# A nanobody against a DUF1573 domain-containing protein

The surface that the nanobody covered on its target, a DUF1573 domain-containing protein, consisted mostly of loops, where prolines, a valine and a leucine lay among lysines. All structures and binding effects described here were computed predictions, not experimental observations.

Target sequence: MKKILTGLVLAVGFMASAQTISFDKTTVDYGKVEKGSEGHRYFTVTNTGDKPLVISNVKASCGCTTPEWDKTPILPGKSSKIKVGYNTNLVNPFKKLIEVFSNDPKANRSVIWIQGEVVETSK

Starting nanobody (VHH): QVQLVESGGGLVQPRGSLRLSCAASGFISSFIFVSWYRQAPGKEREMVSTIIIESGGTNYSDSVKGRFTISRDNAKNTVYLHMNSLKPEDTAVYYCNAYNFNEDPWGQGTQVTVSS

Folding the sequences together gives this model.
């Protein structure tokens, strides 16, 4: 009962979080978009840890998807964006996986998605 | 464990410049990041700049961006913070921290005072 209970609570409370990747959403849905329409969408990445977070790579699952990201460290509590471009000249429904690699020790590889449907231009 | 010693602090006039040094007792190449923090009286410690030791990639807090520059000299195992256009709001104790997944050493700090 004694000091052990107090010490245990305090020890648990002092475990630091290193760099931690967090996404505002793990799927961006374009909905229904016309052929040739604006294909860029964004994911917001936040560092919820107390050390700098680095996104080392972002890999698309196909050439139809072009990711862009900031390679500088994301400071604790700050956010950055991953820009994703989908080729909207490809008339089809789509769901594409995007891999995000970072120095988060518990999530070195994160998976996010884009999905939607490109339809023919009316007329 | 690697020891870090900050130096270069002092009293300076507004719009003045200082260069802080963070000298390591071992190889800074064993660390992923070296970062400068500051703590003003009554405030929480905040990161103002960081550098990726291997690549040289840097970032800065909004409050110092464009005025401060972090750099490293791996041969001297030293990281610098060049502070320009100093303001009274920059008055704080400045700390150096180095990080890899195994070690997280901190220096003892160096005082920077910008007179009002």
């Amino acid at each position: 009962m004694k000091k052990i209970l107090t010490g245990l609570v305090l020890a648990v409370g002092f475990m630091a979080s290193a760099q931690t990747i967090s996404f505002d959403k793990t799927t961006v849905d374009y909905g229904k978009v016309e052929k040739g329409s604006e294909g860029h969408r964004y994911f917001t990445v936040t560092n919820t840890g107390d050390k700098p977070l680095v996104i080392s790579n972002v890999k698309a699952s196909c050439g139809c998807t072009t990711p862009e990201w900031d390679k500088t460290p994301i400071l604790p509590g700050k956010s950055s964006k991953i820009k994703v471009g989908y080729n909207t000249n490809l008339v089809n429904p789509f769901k594409k996986l995007i891999e995000v690699f970072s120095n988060d020790p518990k999530a070195n590889r994160s998976v996010i998605w884009i999905q939607g449907e490109v339809v023919e231009t009316s007329k | 464990q690697v020891q870090l010693v900050e130096s270069g602090g002092g009293l300076v006039q507004p719009r003045g410049s200082l260069r802080l040094s963070c000298a390591a007792s071992g190889f800074i190449s064993s660390f992923i990041f070296v970062s400068w923090y500051r703590q003003a009286p009554g405030k929480e410690r905040e990161m103002v700049s960081t550098i990726i030791i291997e690549s040289g990639g840097t970032n800065y807090s909004d409050s110092v961006k464009g005025r401060f520059t972090i750099s490293r000299d791996n041969a001297k195992n030293t990281v610098y913070l060049h502070m320009n256009s100093l303001k009274p709001e920059d008055t704080a104790v400045y700390y150096c921290n180095a990080y890899n997944f195994n070690e997280d050493p901190w220096g003892q700090g160096t005082q920077v005072t910008v007179s009002s």

Numbering is sequential along each chain and follows no antibody scheme. At the start, binder Phe33, Met47, Thr50 and Ile52 together covered target Pro52, Val54, Pro73, Leu75 and Pro76, while binder Asn59 hydrogen-bonded to the backbone of target Pro73. In CDR3, the third binding loop, Asn97, Tyr99 and Asp104 gathered around target Lys51, and Phe101 lay against target Pro105. Each candidate introduced changes into the best binder so far, called the baseline.

## The binding loops around target Lys51, Pro52 and Val54

For the Phe33→Ser + Tyr99→Trp + Asp104→Leu candidate, the predicted affinity declined sharply. In the baseline, CDR1 Phe33 covered target Pro52 and Val54, while Tyr99 rested on target Lys51 and Asp104 formed a salt bridge with it. The candidate could not be placed reliably on the target, so its contacts were unknown. Losing a ring, adding bulk and removing a charge could each have contributed.

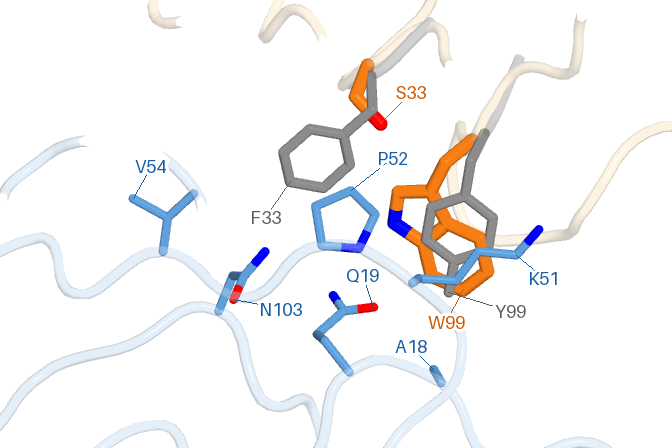
Tyr99→Trp and Phe33→Ser are overlaid on the baseline pose near target Lys51, Pro52 and Val54, with old side chains gray, new ones orange and target residues blue. The close-ups each come from a single predicted structure, whose polar contacts are dashed; the description keeps to bonds found in a majority of the models.

When it came to Phe33→Tyr + Ile52→Leu + Thr58→Ala, modelled binding got better, and this candidate became the baseline. Tyr33 still covered target Pro52 and Val54. In CDR2, Leu52 still bridged target Val54 and Pro73, and Ala58 only grazed target Thr72 and Pro73, as threonine had.

The differences lay elsewhere. Binder Met47 and Asn59 took over from Thr50 against target Leu75, and framework Asp62 gained a salt bridge with target Lys78. Binder Asn97 lost its hydrogen bond to target Lys51, and Phe101 left target Pro105. The interface may have settled into a better fit, but no single change could be credited.

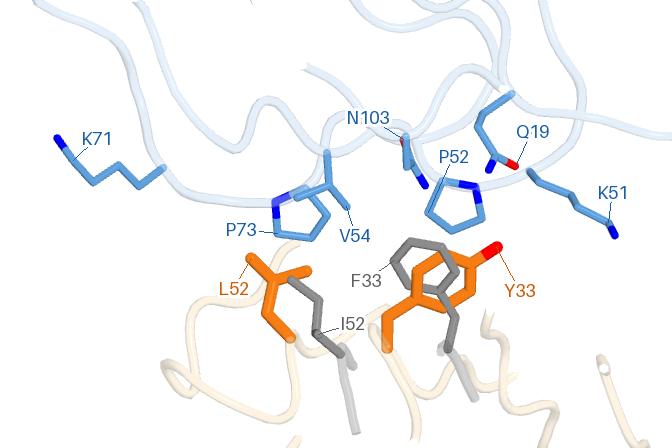
Phe33→Tyr and Ile52→Leu are shown with target Pro52, Val54 and Pro73.

Relative to the baseline, Ile28→Leu + Tyr33→Phe + Ala58→Lys was predicted to disfavor complex formation. CDR1 position 28 had no lasting contact either way, and Lys58 stayed at the margin. Phe33 lay on target Lys51 and Pro52 instead of Pro52 and Val54. Binder Thr50 and Asn97 recovered their starting contacts, and Met47 lost target Leu75. This partial reversal suggested a role for the tyrosine hydroxyl, although the accompanying changes left that uncertain.

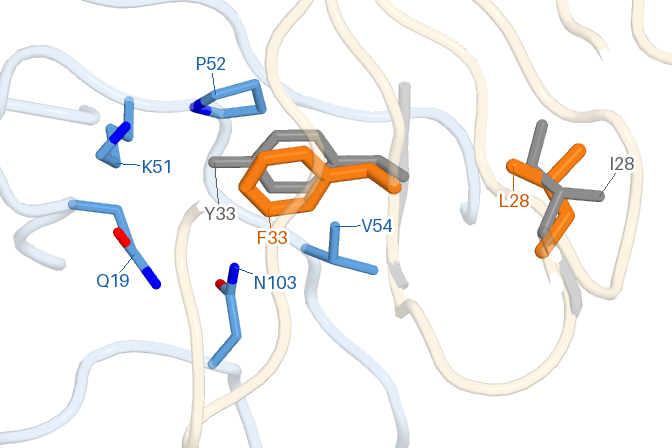
Tyr33→Phe and Ile28→Leu are shown with target Lys51, Pro52 and Val54.

## The rim at target Asn103 and Thr72

With Phe101→Pro, the computed association seemed to hold, and the baseline was kept. The CDR3 phenylalanine had been resting on target Asn103, whereas proline found no stable partner. The ring's contact with that small polar residue apparently contributed little.

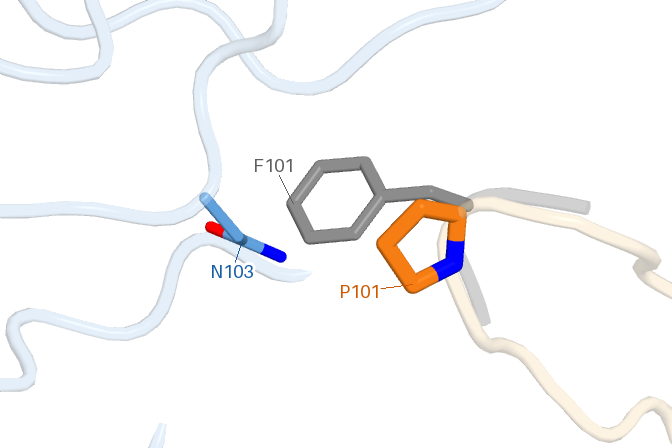
Phe101→Pro is shown with target Asn103.

The predicted affinity conferred by Gly57→Ala exceeded that of the baseline, and the change was carried forward. This CDR2 glycine had only brushed target Pro73, while alanine packed against target Thr72. The added methyl group probably filled a little space beside the threonine. Alanine also allows fewer backbone conformations than glycine, which may have steadied the loop.

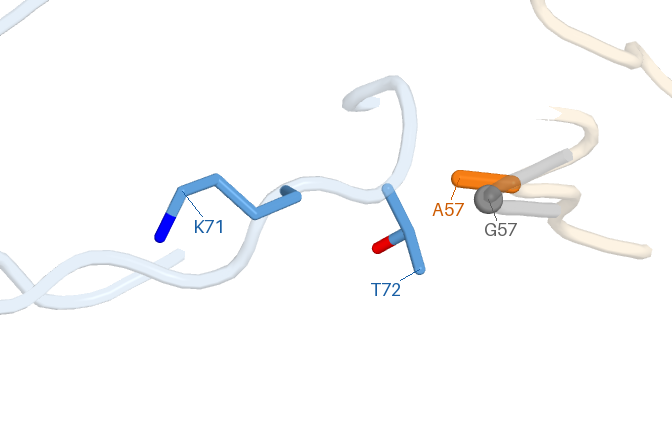
Gly57→Ala is shown with target Lys71 and Thr72.

## The target's proline patch and its borders

For the Thr50→Tyr + Ala58→Tyr + Phe101→Gln candidate, the modelled affinity fell steeply. Previously, CDR2 Thr50 had sat against target Pro52 and Pro73, Ala58 had skimmed target Thr72 and Pro73, and Phe101 had met target Asn103. No dependable bound arrangement emerged afterward. A large ring at position 50 might have crowded the prolines, but that change was not tested alone.

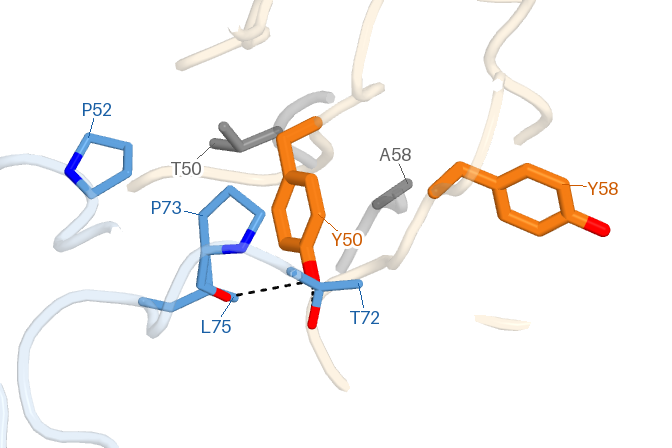
Thr50→Tyr and Ala58→Tyr are shown with target Pro52, Thr72, Pro73 and Leu75.

As for Tyr33→Asn, predicted binding got worse. In this baseline the tyrosine lay against target Pro52, whereas asparagine made only glancing contact with target Pro52, Val54 and Asn103. Binder Asn59 also stopped packing against target Pro73. New contacts, from binder Ile32 to target Val54 and Asn103 and from binder Tyr99 to target Gln19, did not compensate. Aromatic faces pair well with proline rings, and a short amide was probably a poor substitute.

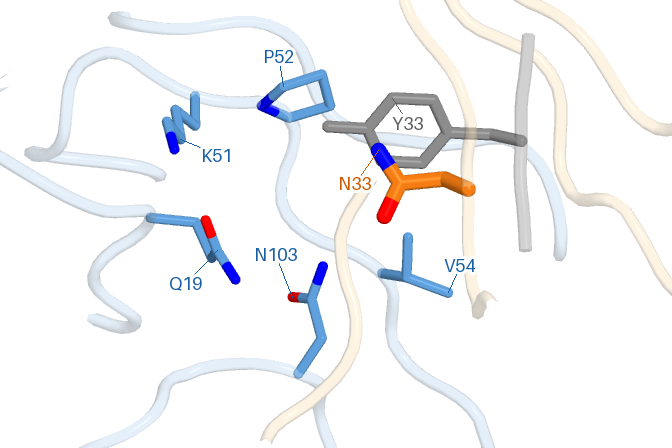
Tyr33→Asn is shown with target Pro52, Val54 and Asn103.

Relative to the baseline, Phe101→Lys seemed to leave modelled complex formation essentially unaffected, and it was not adopted. Lysine gave up the ring's contact with target Asn103 and formed no lasting replacement. That both a flexible, charged residue and a rigid proline were tolerated suggested that the target asked little of this position.

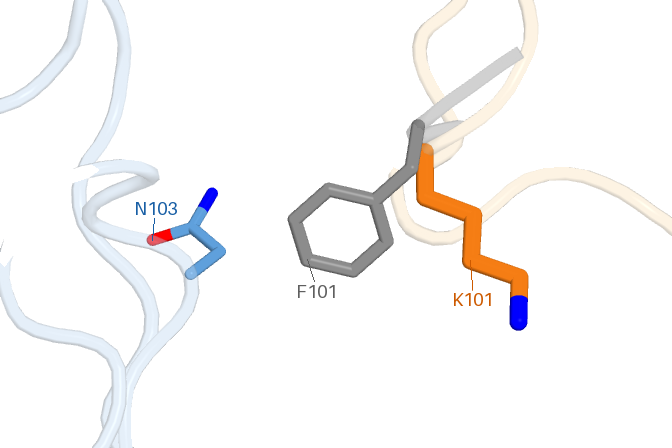
Phe101→Lys is shown with target Asn103.

With Ala58→Pro + Asn59→Tyr + Phe101→Ile, the predicted association deteriorated greatly. Tyr59 lay across target Thr72, Pro73 and Leu75 but lacked asparagine's hydrogen bond to the Pro73 backbone. Neither Pro58 nor Ile101 kept a steady contact.

The binder also shifted. Its Tyr33 and Tyr37 hydrogen-bonded to the backbones of target Pro52 and Asp50, respectively, and Tyr33 reached target Val54. Meanwhile, Thr50 lost target Pro73, Leu52 lost target Val54, and Ala57 lost target Thr72. The missing hydrogen bond, the larger ring or proline's backbone constraint could have unseated CDR2.

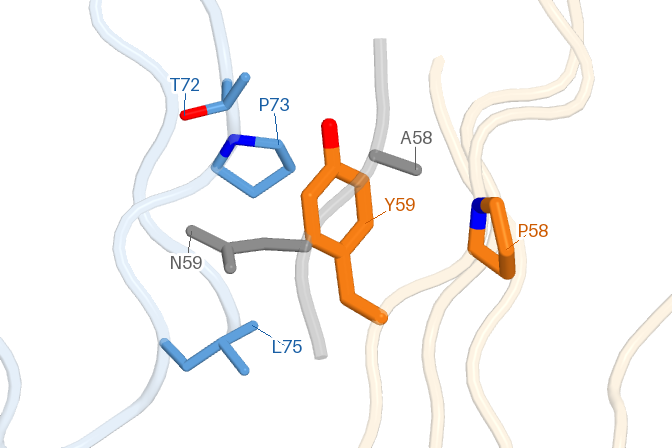
Asn59→Tyr and Ala58→Pro are shown with target Thr72, Pro73 and Leu75.

The computed affinity conferred by Thr50→Ile trailed that of the baseline. Isoleucine met target Pro52 and Pro73 just as threonine had, but binder Met47 lost its packing against target Pro76, as did binder Asn59 against target Pro73. The larger side chain may have propped its neighbors away from the surface. Even opposite nonpolar prolines, fit seemed to matter more than added hydrophobicity.

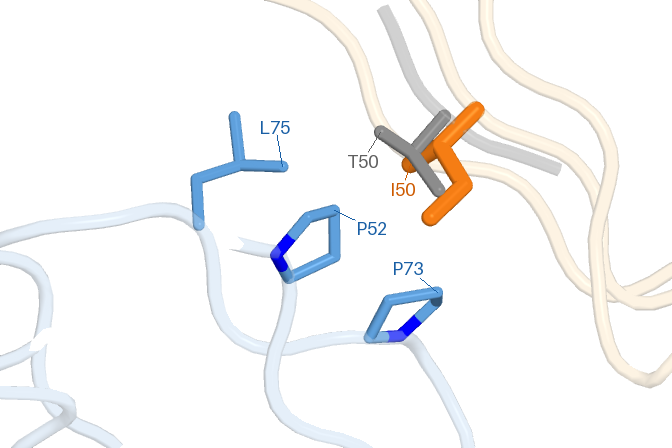
Thr50→Ile is shown with target Pro52, Pro73 and Leu75.

## CDR1 and CDR3 near target Pro52 and Gln19

For the Ser35→Thr candidate, the expected affinity declined. Both residues at this CDR1 position only grazed target Pro52, and binder Tyr99 gained a hydrogen bond to target Gln19. The contacts therefore did not explain the decline, although there may have been too little room for an extra methyl group.

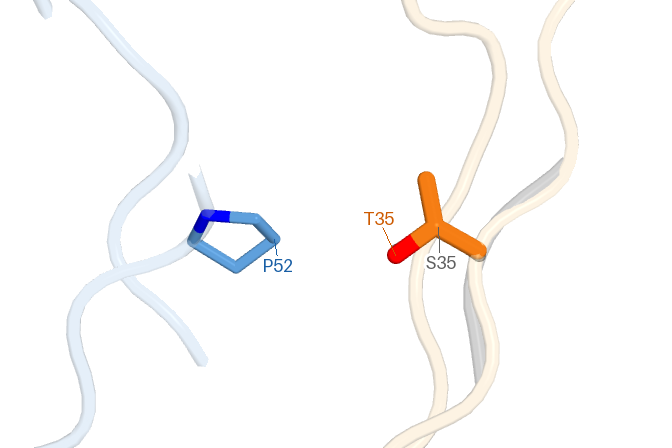
Ser35→Thr is shown with target Pro52.

When it came to Ser35→Phe, predicted binding got much worse. Serine had sat just within reach of target Pro52, and phenylalanine yielded no trustworthy model of the complex. Together with the threonine result, this suggested a size limit, imposed either by the target or by the binder's own neighboring residues. A light contact did not necessarily mean there was room to grow.

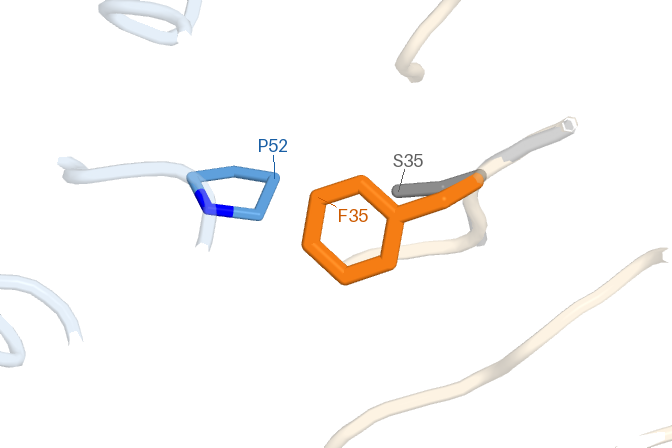
Ser35→Phe is overlaid on the baseline pose beside target Pro52.

Relative to the baseline, Ile32→Tyr + Tyr33→Asp + Ala58→Leu was predicted to disfavor complex formation strongly. Ile32 had only brushed target Val54 and Ala58 had been peripheral, but Tyr33 had covered target Pro52. The candidate had no reliable placement from which to read new contacts. Burying aspartate against proline would cost hydration without supplying a counter-charge, though the two bulkier substitutions could also have been responsible.

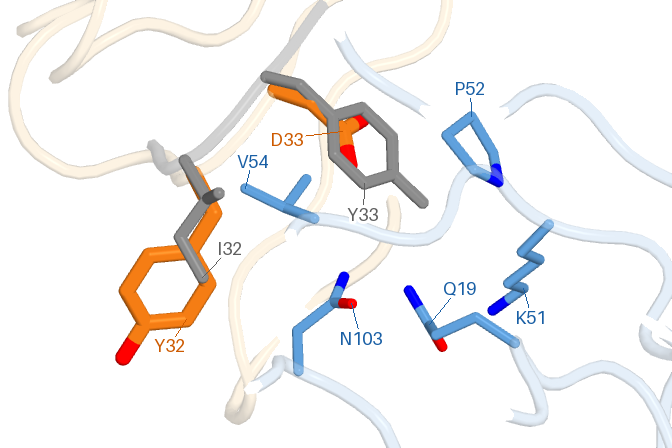
Tyr33→Asp and Ile32→Tyr are overlaid on the baseline pose near target Pro52, Val54 and Asn103.

With Tyr99→Leu, the modelled association seemed to deteriorate. The CDR3 tyrosine had lightly touched target Gln19, Lys51 and Asn103, and leucine no longer reached the lysine. Binder Phe101 lost target Asn103, while binder Tyr33 gained a hydrogen bond to target Gln19. Since the Phe101 contact had appeared dispensable, a likelier cause was the loss of the broad tyrosine ring, which may have supported this edge of the interface.

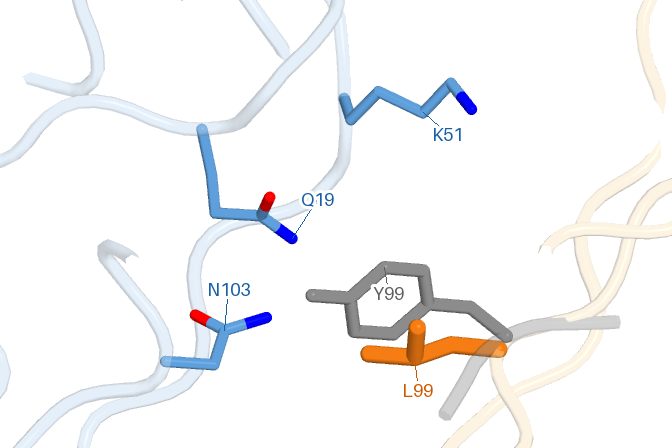
Tyr99→Leu is shown with target Gln19, Lys51 and Asn103.

## From target Pro73 across to Asn103

The predicted affinity conferred by Leu52→Phe fell far short of the baseline's. Both side chains lay against target Val54 and Pro73, so the contacts alone gave no explanation. A rigid, flat ring may have fitted poorly in a space that had accepted the smaller, branched isoleucine and leucine.

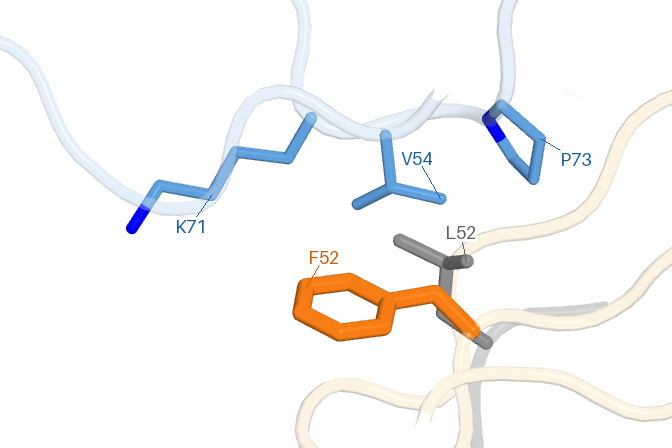
Leu52→Phe is shown with target Val54, Lys71 and Pro73.

For the Ala58→Gly candidate, the computed affinity declined. Glycine skimmed target Thr72 and Pro73 much as alanine had, leaving no lost contact to blame. Greater backbone freedom may have loosened CDR2 between Ala57 and Asn59, both of which engaged the target directly.

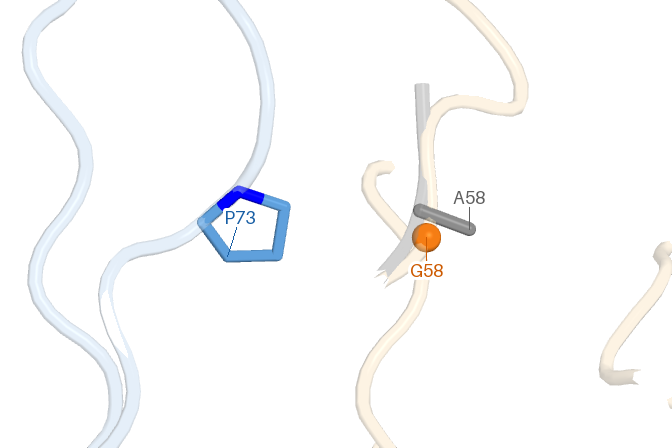
Ala58→Gly is shown with target Pro73.

As for Phe101→Ile, predicted binding stayed about where it was, and the baseline was retained. Isoleucine did not maintain the contact with target Asn103, and binder Tyr33 gained a hydrogen bond to target Gln19. This neutral result also suggested that the earlier large loss with Ala58→Pro + Asn59→Tyr + Phe101→Ile arose from one or both CDR2 changes.

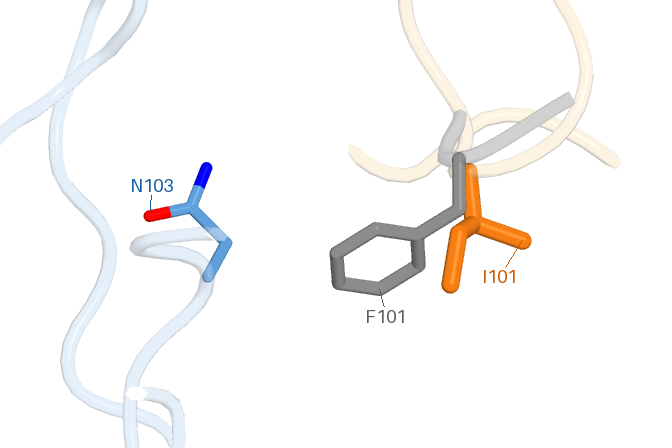
Phe101→Ile is shown with target Asn103.

## The interface as a whole

The best design carried Phe33→Tyr + Ile52→Leu + Gly57→Ala + Thr58→Ala. It was predicted to bind far better than the starting nanobody, and its interface was modelled with confidence.

Final nanobody: QVQLVESGGGLVQPRGSLRLSCAASGFISSFIYVSWYRQAPGKEREMVSTILIESGAANYSDSVKGRFTISRDNAKNTVYLHMNSLKPEDTAVYYCNAYNFNEDPWGQGTQVTVSS

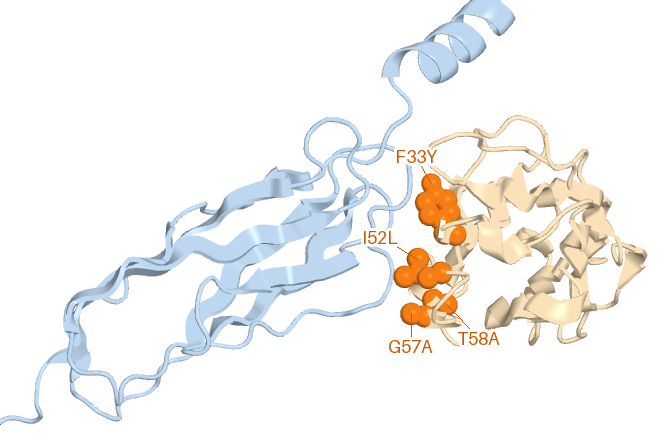
The final complex is shown with the target pale blue, the binder pale orange and the side chains that differ from the start as orange spheres.

The predictions favored a close fit over the target's nonpolar loop residues. That meant an aromatic Tyr33 on target Pro52, a compact Thr50 against target Pro52 and Pro73, an aliphatic Leu52 across target Val54 and Pro73, and framework Met47 over target Pro52, Leu75 and Pro76. Alanine was preferred to glycine at binder positions 57 and 58. The favored design also retained the Asn59 amide bonded to the target backbone, and acidic Asp62 and Asp104 opposite target Lys78 and Lys51, although none of these polar residues was tested alone.

The predictions argued against extra bulk at binder positions 35, 50 and 52, and against trading the rings of Tyr33 and Tyr99 for smaller side chains. Only position 101 accepted widely different residues. Overall, they favored preserving the packing around the target's prolines and making small additions at its edge.